The target is a DUF222 domain-containing protein from Blastococcus sp. CT_GayMR19.

Target sequence: MPELARAITAGAVRLAAATAAWLRLVAEFDDRGGWHGVGINSCAHWLAWQCGMAPVTTREHVRVARALRGLPEIAAAFGTGRLSYAKVRALTRIAAPDCEAALLEFALSATASQTERFCRAWRRADGPCQMVCVRARGPSLRLVPQLGARCDCDR

Starting binder sequence: KKLKKIISEYAGKLNALEAIADATGDSDESREIVDAAYDAVVAELIREIKRELRRQRRRRRRRR

Folding the sequences together gives this model.
Amino acid sequence: MPELARAITAGAVRLAAATAAWLRLVAEFDDRGGWHGVGINSCAHWLAWQCGMAPVTTREHVRVARALRGLPEIAAAFGTGRLSYAKVRALTRIAAPDCEAALLEFALSATASQTERFCRAWRRADGPCQMVCVRARGPSLRLVPQLGARCDCDR
Amino acid sequence: KKLKKIISEYAGKLNALEAIADATGDSDESREIVDAAYDAVVAELIREIKRELRRQRRRRRRRR
Repeated sequence: MPELARAITAGAVRLAAATAAWLRLVAEFDDRGGWHGVGINSCAHWLAWQCGMAPVTTREHVRVARALRGLPEIAAAFGTGRLSYAKVRALTRIAAPDCEAALLEFALSATASQTERFCRAWRRADGPCQMVCVRARGPSLRLVPQLGARCDCDR
Repeated sequence: KKLKKIISEYAGKLNALEAIADATGDSDESREIVDAAYDAVVAELIREIKRELRRQRRRRRRRR
């Protein structure tokens, strides 16, 4: 059974790396405008026709492919199969160069579900933290019950 | 790196909360409590990461 578990794990790594390679091709194709043609509205539209995928899926693939061009650390980890596509998809919604390394570090130690939940919380934190948060005297302001946590936003 | 240590500590807390959720079963009240605790830990982690990133940027610009 240990050999089978290792084989399954190695297979998952290869599938992730193959997806990364495919999305690099998609990004190149999109960038060069190779999808233009009669009745074709977008790279995602072309992919839906040519690769037998649902339009919502191809739109996400193109979005992720484009985003990875600006995220070299995440792209490298994806290319070697250290991140699943589900994790990469979630990370690309919020990642920027200044936080890329931190996000990658979290995703490498988390499940895909944990990564998705983390990325949604990250997006929410960007919004409220850009608006000045007043630290109230006494009761916590806009805090949910946390394990000793407090709101540290400044005005 | 200090970010790796911060993330490792909070990942352990998140995994523990998921284990508690699994042990608690499907009770709606128990799930809400565990979900709220989970989300609170995630929010704290995010604040700690953002604070450390700001600290690293200030050190690069001022003194190192």

All structures and changes in binding described here are computed predictions, not measurements.

## Round 1

Does binding survive two mutations in the starting binder's first helix, L to Q at position 3 and L to I at position 14, intact?

Result: No, it is predicted to weaken. Q3 still lies against the target's A102, though with a more polar side chain. L14 packed on the target's F106, whereas I14 only grazes its Q114. Either mutation could be responsible. The starting design remains the baseline, the best design so far.

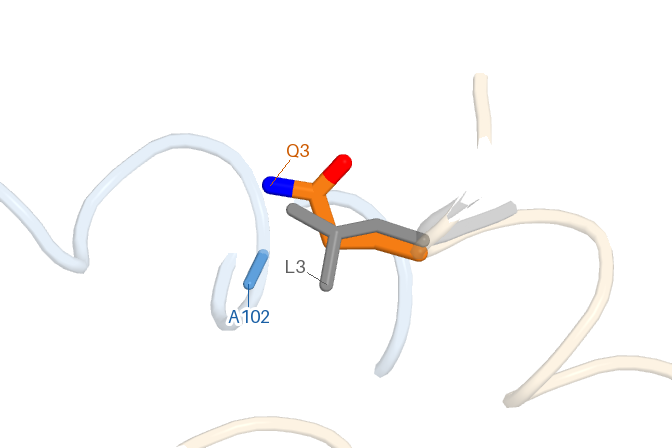
L to Q at position 3 beside the target's A102, with the old side chain gray, the new one orange and target residues blue. Dashes in these pictures mark polar contacts in a single prediction; some don't hold up in repeat predictions, and the text doesn't count them.

## Round 2

True or false: E to S at position 44 and K to Q at position 50, both in the second helix, weaken binding.

Result: True, the predicted binding is weaker. Position 44 has no stable contact either way. Q50 keeps the lysine's packing on the target's W122 but, being neutral, loses the salt bridge to its D126. That is the likeliest cost, and neither mutation is kept.

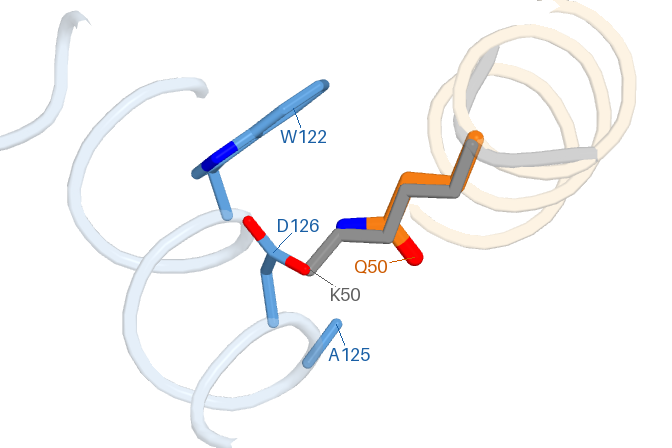
K to Q at position 50, with the old binder overlaid on the new pose, near the target's W122, A125 and D126.

## Round 3

E to L at position 18 and D to E at position 35: keep or toss, binding-wise?

Result: Toss; predicted binding worsens sharply. In the baseline, E18 on the first helix hydrogen-bonds to the target's Q114, and D35 on the second pairs with its R117. Leucine cannot make that hydrogen bond, while glutamate preserves the charge, so position 18 is the stronger suspect. The variant has no reliable pose in which to check this.

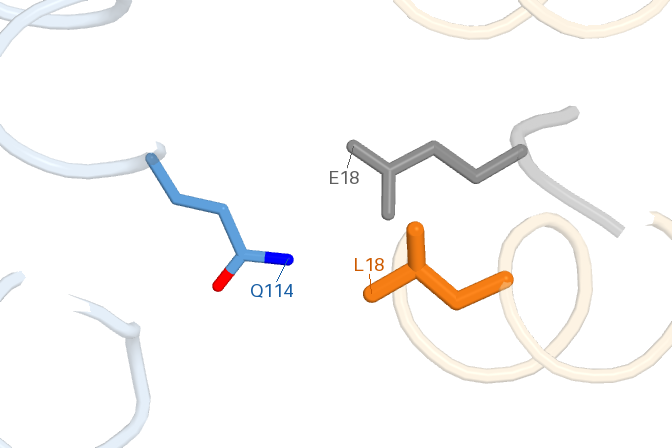
E to L at position 18 beside the target's Q114.

## Round 4

Does binding withstand A to W at position 40, L to Y at position 45 and R to N at position 51?

Result: No, it is predicted to weaken greatly, and the binder cannot be placed with confidence. Of these second-helix residues, only L45 had steady contacts, with the target's F106 and F118. Tyrosine may suit that nonpolar site less well, but the other mutations could also contribute. The baseline stands.

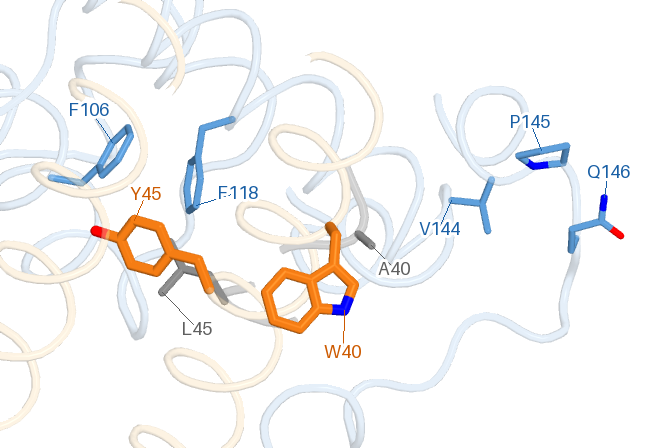
L to Y at position 45 and A to W at position 40, with the target's F106, F118, V144, P145 and Q146.

## Round 5

True or false: I to N at position 7, D to E at position 35 and I to V at position 49 make a weaker binder.

Result: True, it is predicted to be much weaker, with no trustworthy pose. The binder's I7 packed on the target's E105 and F106, and its I49 on F118 and W122. Making one polar and shortening the other plausibly strips cover from these aromatic rings. All three mutations are dropped.

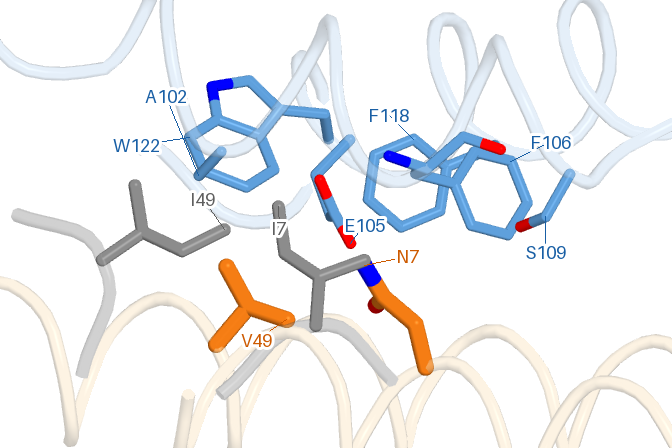
I to N at position 7 and I to V at position 49, near the target's E105, F106, F118 and W122.

## Round 6

L to Y at position 3 and K to R at position 50: keep or toss?

Result: Keep; predicted binding improves. The larger Y3 covers the target's A101 as well as A102. R50 retains the W122 packing and D126 salt bridge, adds packing on the target's A125 and D126, and hydrogen-bonds to the backbone of W122 and A125. Arginine's broad tip, with several hydrogen-bond donors, seems well suited here, though either mutation may supply the gain. Both enter the baseline.

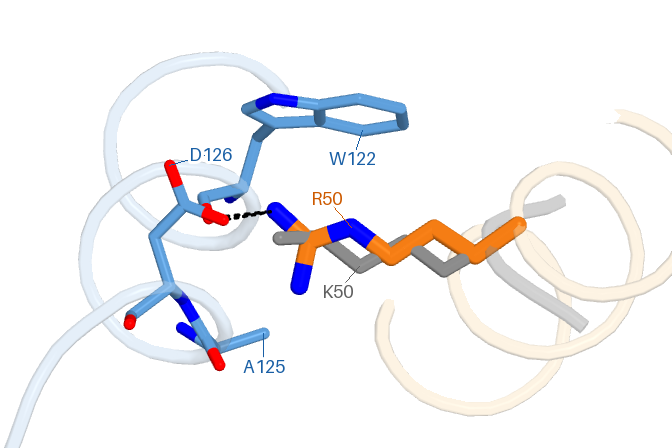
K to R at position 50 with the target's W122, A125 and D126.

## Round 7

Does binding come through A to L at position 11, L to I at position 14 and I to V at position 46 intact?

Result: Yes, and it is predicted to improve. A11, on the first helix, had no steady contact, but L11 reaches the target's F106, S109 and A110. I14 trades a faint touch on F106 for packing on the target's Q114, while V46 keeps the isoleucine's partners, F118, A121 and W122.

Elsewhere, the binder's R54 gains a salt bridge to the target's D152, its D35 loses a backbone hydrogen bond with R117, and its V42 loosens from F118. The new L11 packing is an appealing explanation, but it is not tested alone. All three mutations are carried forward.

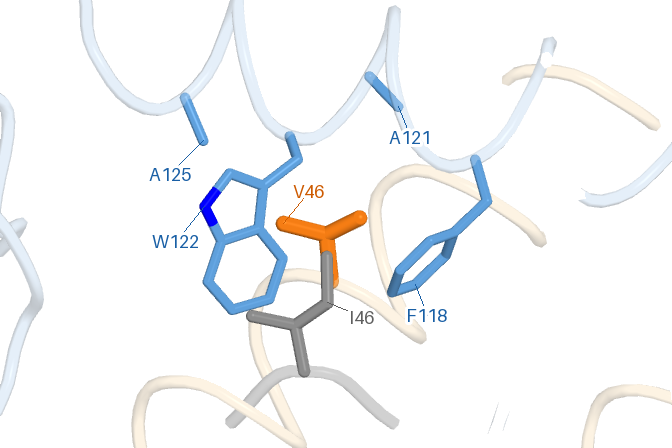
I to V at position 46 with the target's F118, A121, W122 and A125.

## Round 8

True or false: R to K at position 51, R to V at position 54 and R to K at position 55 weaken binding.

Result: False; the predicted binding barely shifts. Positions 51 and 55, late in the second helix, make no lasting contact before or after. V54 gives up the packing and salt bridge with the target's D152, which therefore appear dispensable. The baseline is unchanged.

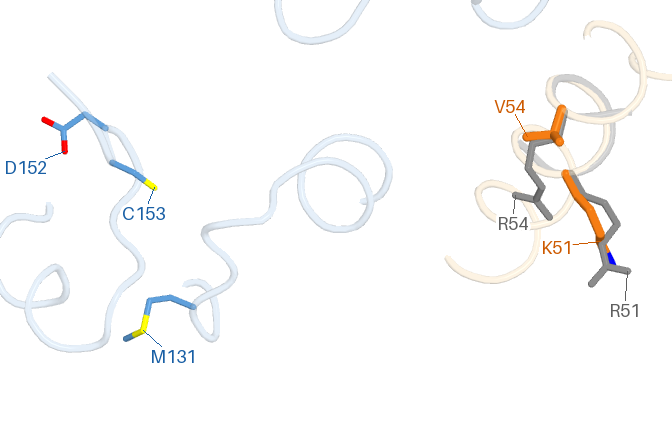
R to V at position 54 and R to K at position 51, with the target's M131, D152 and C153.

## Round 9

K to Y at position 4 and L to V at position 45: keep or toss, as far as binding goes?

Result: Toss; binding is predicted to worsen. Y4 replaces the lysine's packing on the target's E105 with a backbone hydrogen bond, and removes a positive charge beside that acid. L45 spanned the target's F106 and F118, but the shorter valine reaches only F118. Both mutations could hurt. The binder's R54 also loses its bridge to D152.

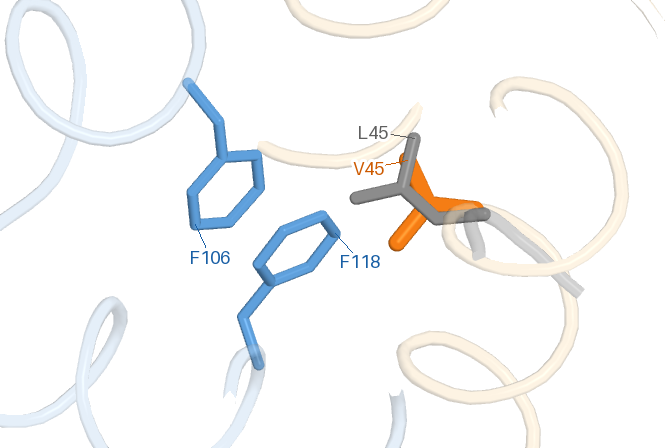
L to V at position 45 with the target's F106 and F118.

## Round 10

Does binding survive L to Y at position 11, R to L at position 50 and R to N at position 54?

Result: No, the modelled binding weakens greatly. Y11 keeps the leucine's contacts and adds hydrogen bonds to the target's backbone at F106 and A110, and the binder's V42 gains packing on R117 and F118. However, L50 keeps only its packing, losing salt bridges to the target's D126 and D152, and N54 also lets go of D152. Since R54 seemed expendable in round 8, the lost charge at position 50 is the leading suspect. Nothing is kept.

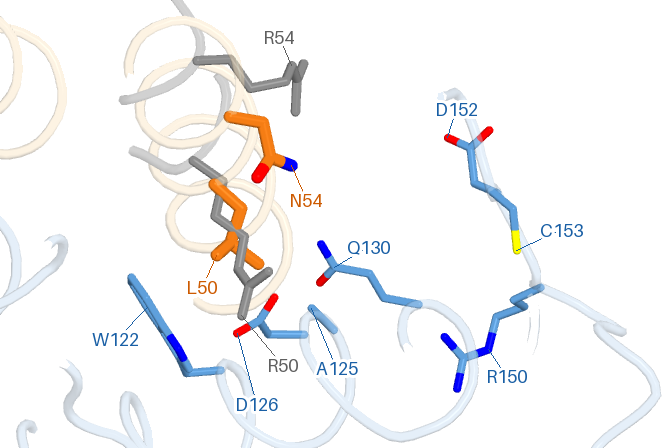
R to L at position 50 and R to N at position 54, near the target's W122, A125, D126 and D152.

## Round 11

True or false: L to N at position 45 and R to M at position 57 make a weaker binder.

Result: True, predicted binding falls a long way. The small, polar N45 hardly meets the target's F106 and F118, probably leaving their nonpolar faces poorly covered. M57, far along the second helix, packs on the target's D98 but cannot replace the arginine's salt bridge. The binder's D35 and R54 lose their bridges too. The baseline holds.

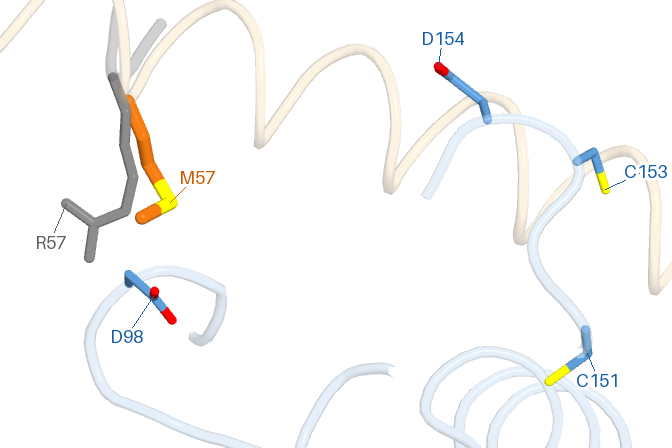
R to M at position 57 with the target's D98, C151, C153 and D154.

## Round 12

N to D at position 15 and D to L at position 35: keep or toss?

Result: Either; predicted binding is essentially unaffected. On the first helix, D15 hydrogen-bonds to the target's Q114 as asparagine did. L35 loses the salt bridge to the target's R117, and the binder's R54 loses its bridge to D152, so neither looks essential. With no gain, the baseline stays.

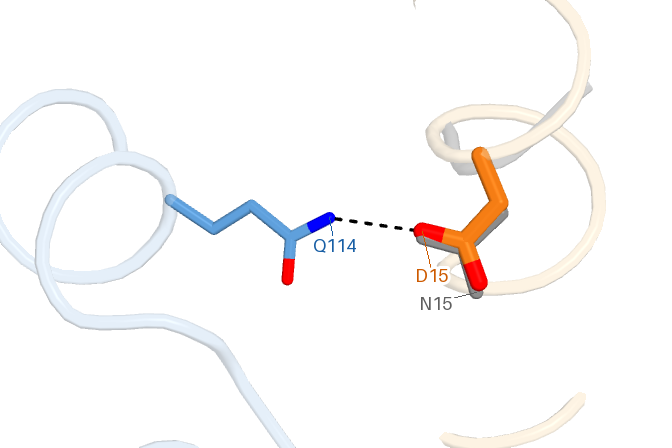
N to D at position 15 beside the target's Q114.

## Round 13

Does binding withstand L to H at position 11, R to Y at position 50 and R to H at position 54?

Result: No, it is predicted to be far weaker, and the pose becomes uncertain. Histidine is more polar than the leucine that covered the target's F106. Neither tyrosine nor mostly neutral histidine offers arginine's charge to the target's D126 and D152. This echoes round 10, again without isolating a cause, and the mutations are discarded.

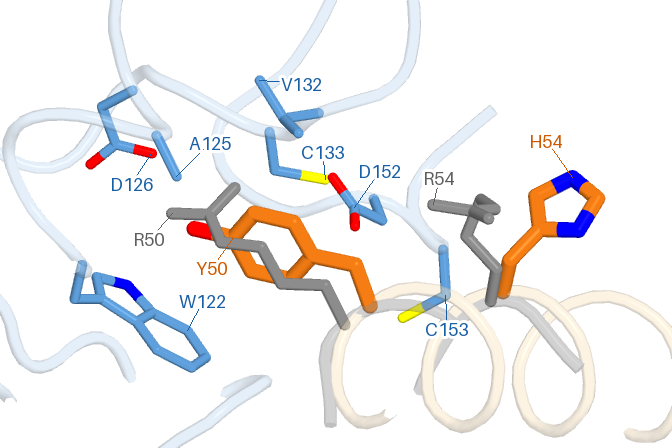
R to Y at position 50 and R to H at position 54, overlaid on the earlier pose, near the target's W122, D126 and D152.

## Round 14

True or false: D to E at position 35 and V to Y at position 42 weaken binding.

Result: False, the binder is predicted to become stronger. V42, on the second helix, only skimmed the target's R117, F118 and A121. Y42 packs on R117 and F118, and an aromatic ring suits both an arginine and a phenylalanine as neighbors. E35 preserves the bridge to R117, while the binder's D39 switches from R117 to the target's R124.

The tyrosine probably contributes most, though it is not tested alone. E35's presence here also suggests that other mutations drove the losses in rounds 3 and 5. Both mutations join the baseline.

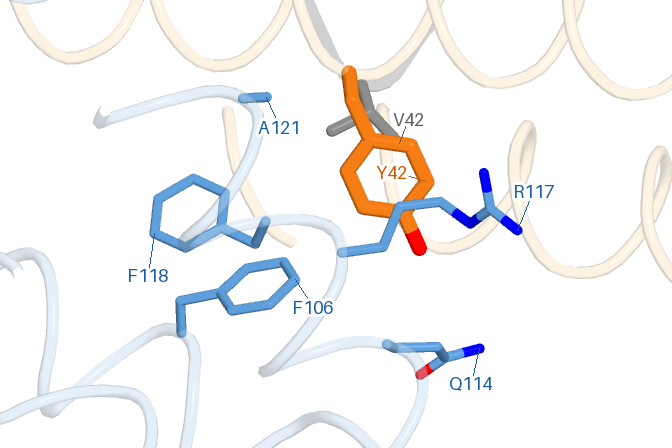
V to Y at position 42 with the target's F106, Q114, R117, F118 and A121.

## Round 15

I to S at position 7 and Y to R at position 42: keep or toss, binding-wise?

Result: Toss; predicted binding worsens severely, and no dependable pose emerges. Serine is small and polar where isoleucine covered the target's E105 and F106. R42 replaces the ring that packed on the target's R117 and F118 with a charge that may repel R117. Either could account for the loss.

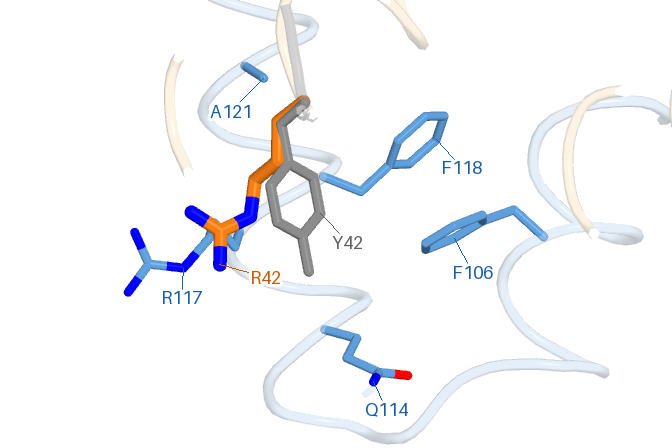
Y to R at position 42, overlaid on the earlier pose, near the target's R117 and F118.

## Round 16

Does binding survive I to Y at position 14 and E to H at position 18 intact?

Result: No, it is expected to weaken greatly. Both binder residues met the target's Q114, I14 by packing and E18 by a hydrogen bond. Two rings may crowd this spot or disrupt that bond, but the pose is too uncertain to tell. As in round 3, replacing E18 accompanies a large loss. The baseline stays.

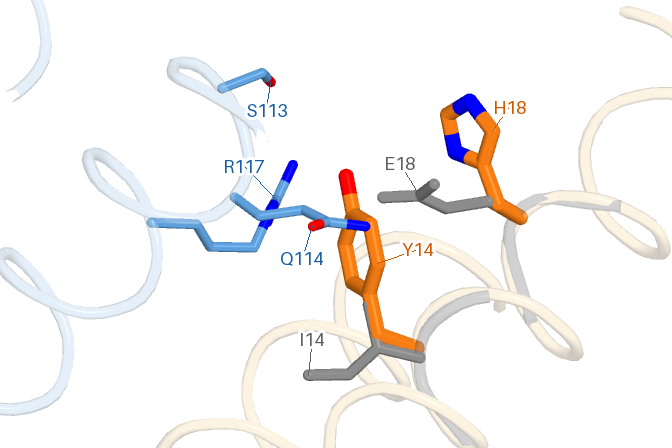
I to Y at position 14 and E to H at position 18, overlaid on the earlier pose, with the target's S113, Q114 and R117.

## Round 17

True or false: Y to Q at position 38 and V to N at position 46 make a weaker binder.

Result: True, it is predicted to be far weaker. Q38, on the second helix, still packs on the target's R117 and adds a hydrogen bond. N46 bonds to the backbone of the target's A121 and still touches W122, but loses the valine's packing on F118 and A121.

Elsewhere, the binder's E35 releases R117, its D39 returns from R124 to R117, and its L53 gains contact with W122. New hydrogen bonds apparently cannot repay the lost nonpolar packing. Neither mutation is kept.

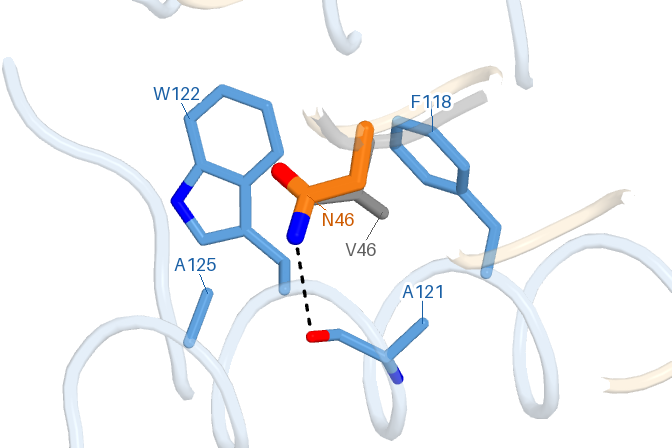
V to N at position 46 with the target's F118, A121, W122 and A125.

## Round 18

A to M at position 43, L to Y at position 45 and L to V at position 53: keep or toss?

Result: Toss; the computed binding worsens. M43 packs on the target's A121, R124 and A125, where alanine only brushed A121. Y45 still meets the target's F106 and F118, but the binder's L11 loses F106, perhaps displaced by the larger ring. V53 keeps the target's C99 but no longer reaches A102. The binder's K4 and R57 gain contacts with E105 and D98, respectively, yet the added contacts apparently do not offset the losses.

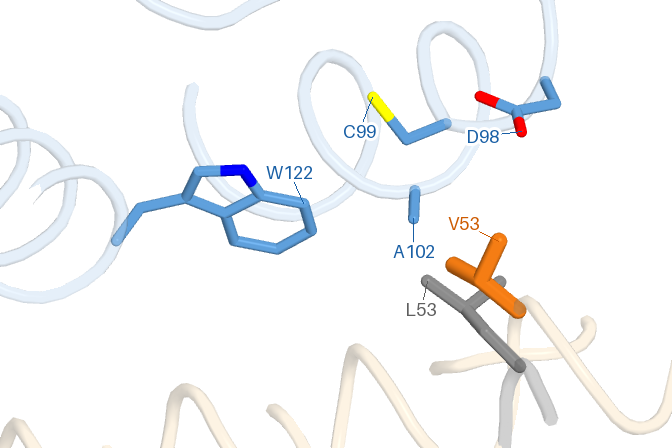
L to V at position 53 with the target's D98, C99, A102 and W122.

## Round 19

Does binding come through Y to W at position 38 and Y to S at position 42 intact?

Result: No, it is predicted to weaken greatly. W38 packs on the target's R117 as tyrosine did. S42 loses R117 and only grazes the target's F118 and A121, which points to the missing ring as the likely cause. New contacts from the binder's K4, Y10 and L11 do not make up the difference, and the baseline stands.

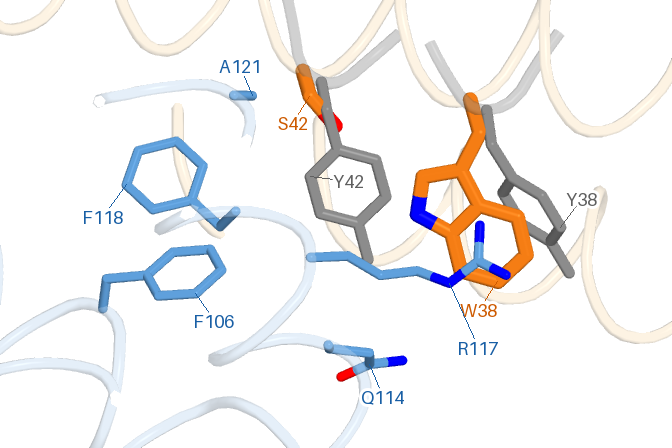
Y to S at position 42 and Y to W at position 38, near the target's R117, F118 and A121.

## What the target wants

The best design is the baseline from round 14. It carries Y3, L11, I14, E35, Y42, V46 and R50, has a confidently modelled interface, and is predicted to bind far better than the starting design.

Final binder sequence: KKYKKIISEYLGKINALEAIADATGDSDESREIVEAAYDAVYAELVREIRRELRRQRRRRRRRR

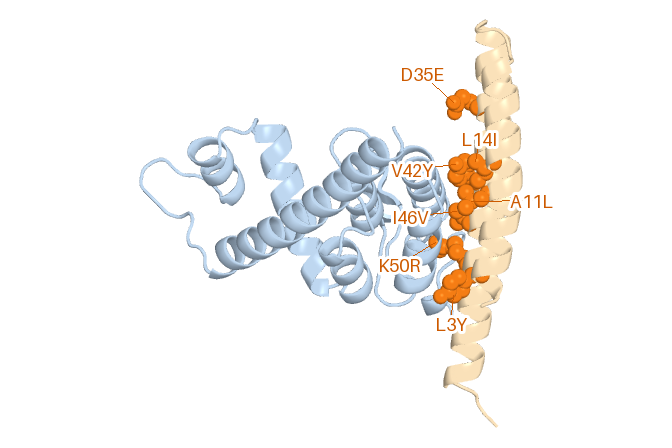
The whole final complex, with the target pale blue, the binder pale orange and side chains that differ from the start as orange spheres.

The predictions favor close nonpolar cover of the target's F106, F118 and W122. The binder supplies it with I7 and L11 on the first helix and L45, V46 and I49 on the second, with Y42 against R117 and F118. Leucine at position 45 fares better than the shorter, larger or polar alternatives tried. At the edge, the binder's Y3 and L53 flank the target's A102.

Among polar contacts, the predictions favor arginine at position 50 facing the target's D126, and retaining the binder's E18 and a hydrogen-bonding residue at position 15 beside Q114. Keeping the binder's K4 near E105 and R57 near D98 is also prudent. The salt bridges from positions 35 and 54 appear optional.

The predictions disfavor small or polar replacements at binder positions 7, 42, 45 and 46, removing the positive charge at 50, and trading nonpolar packing for extra hydrogen bonds. Because every round combines mutations, these preferences for individual positions remain inferences.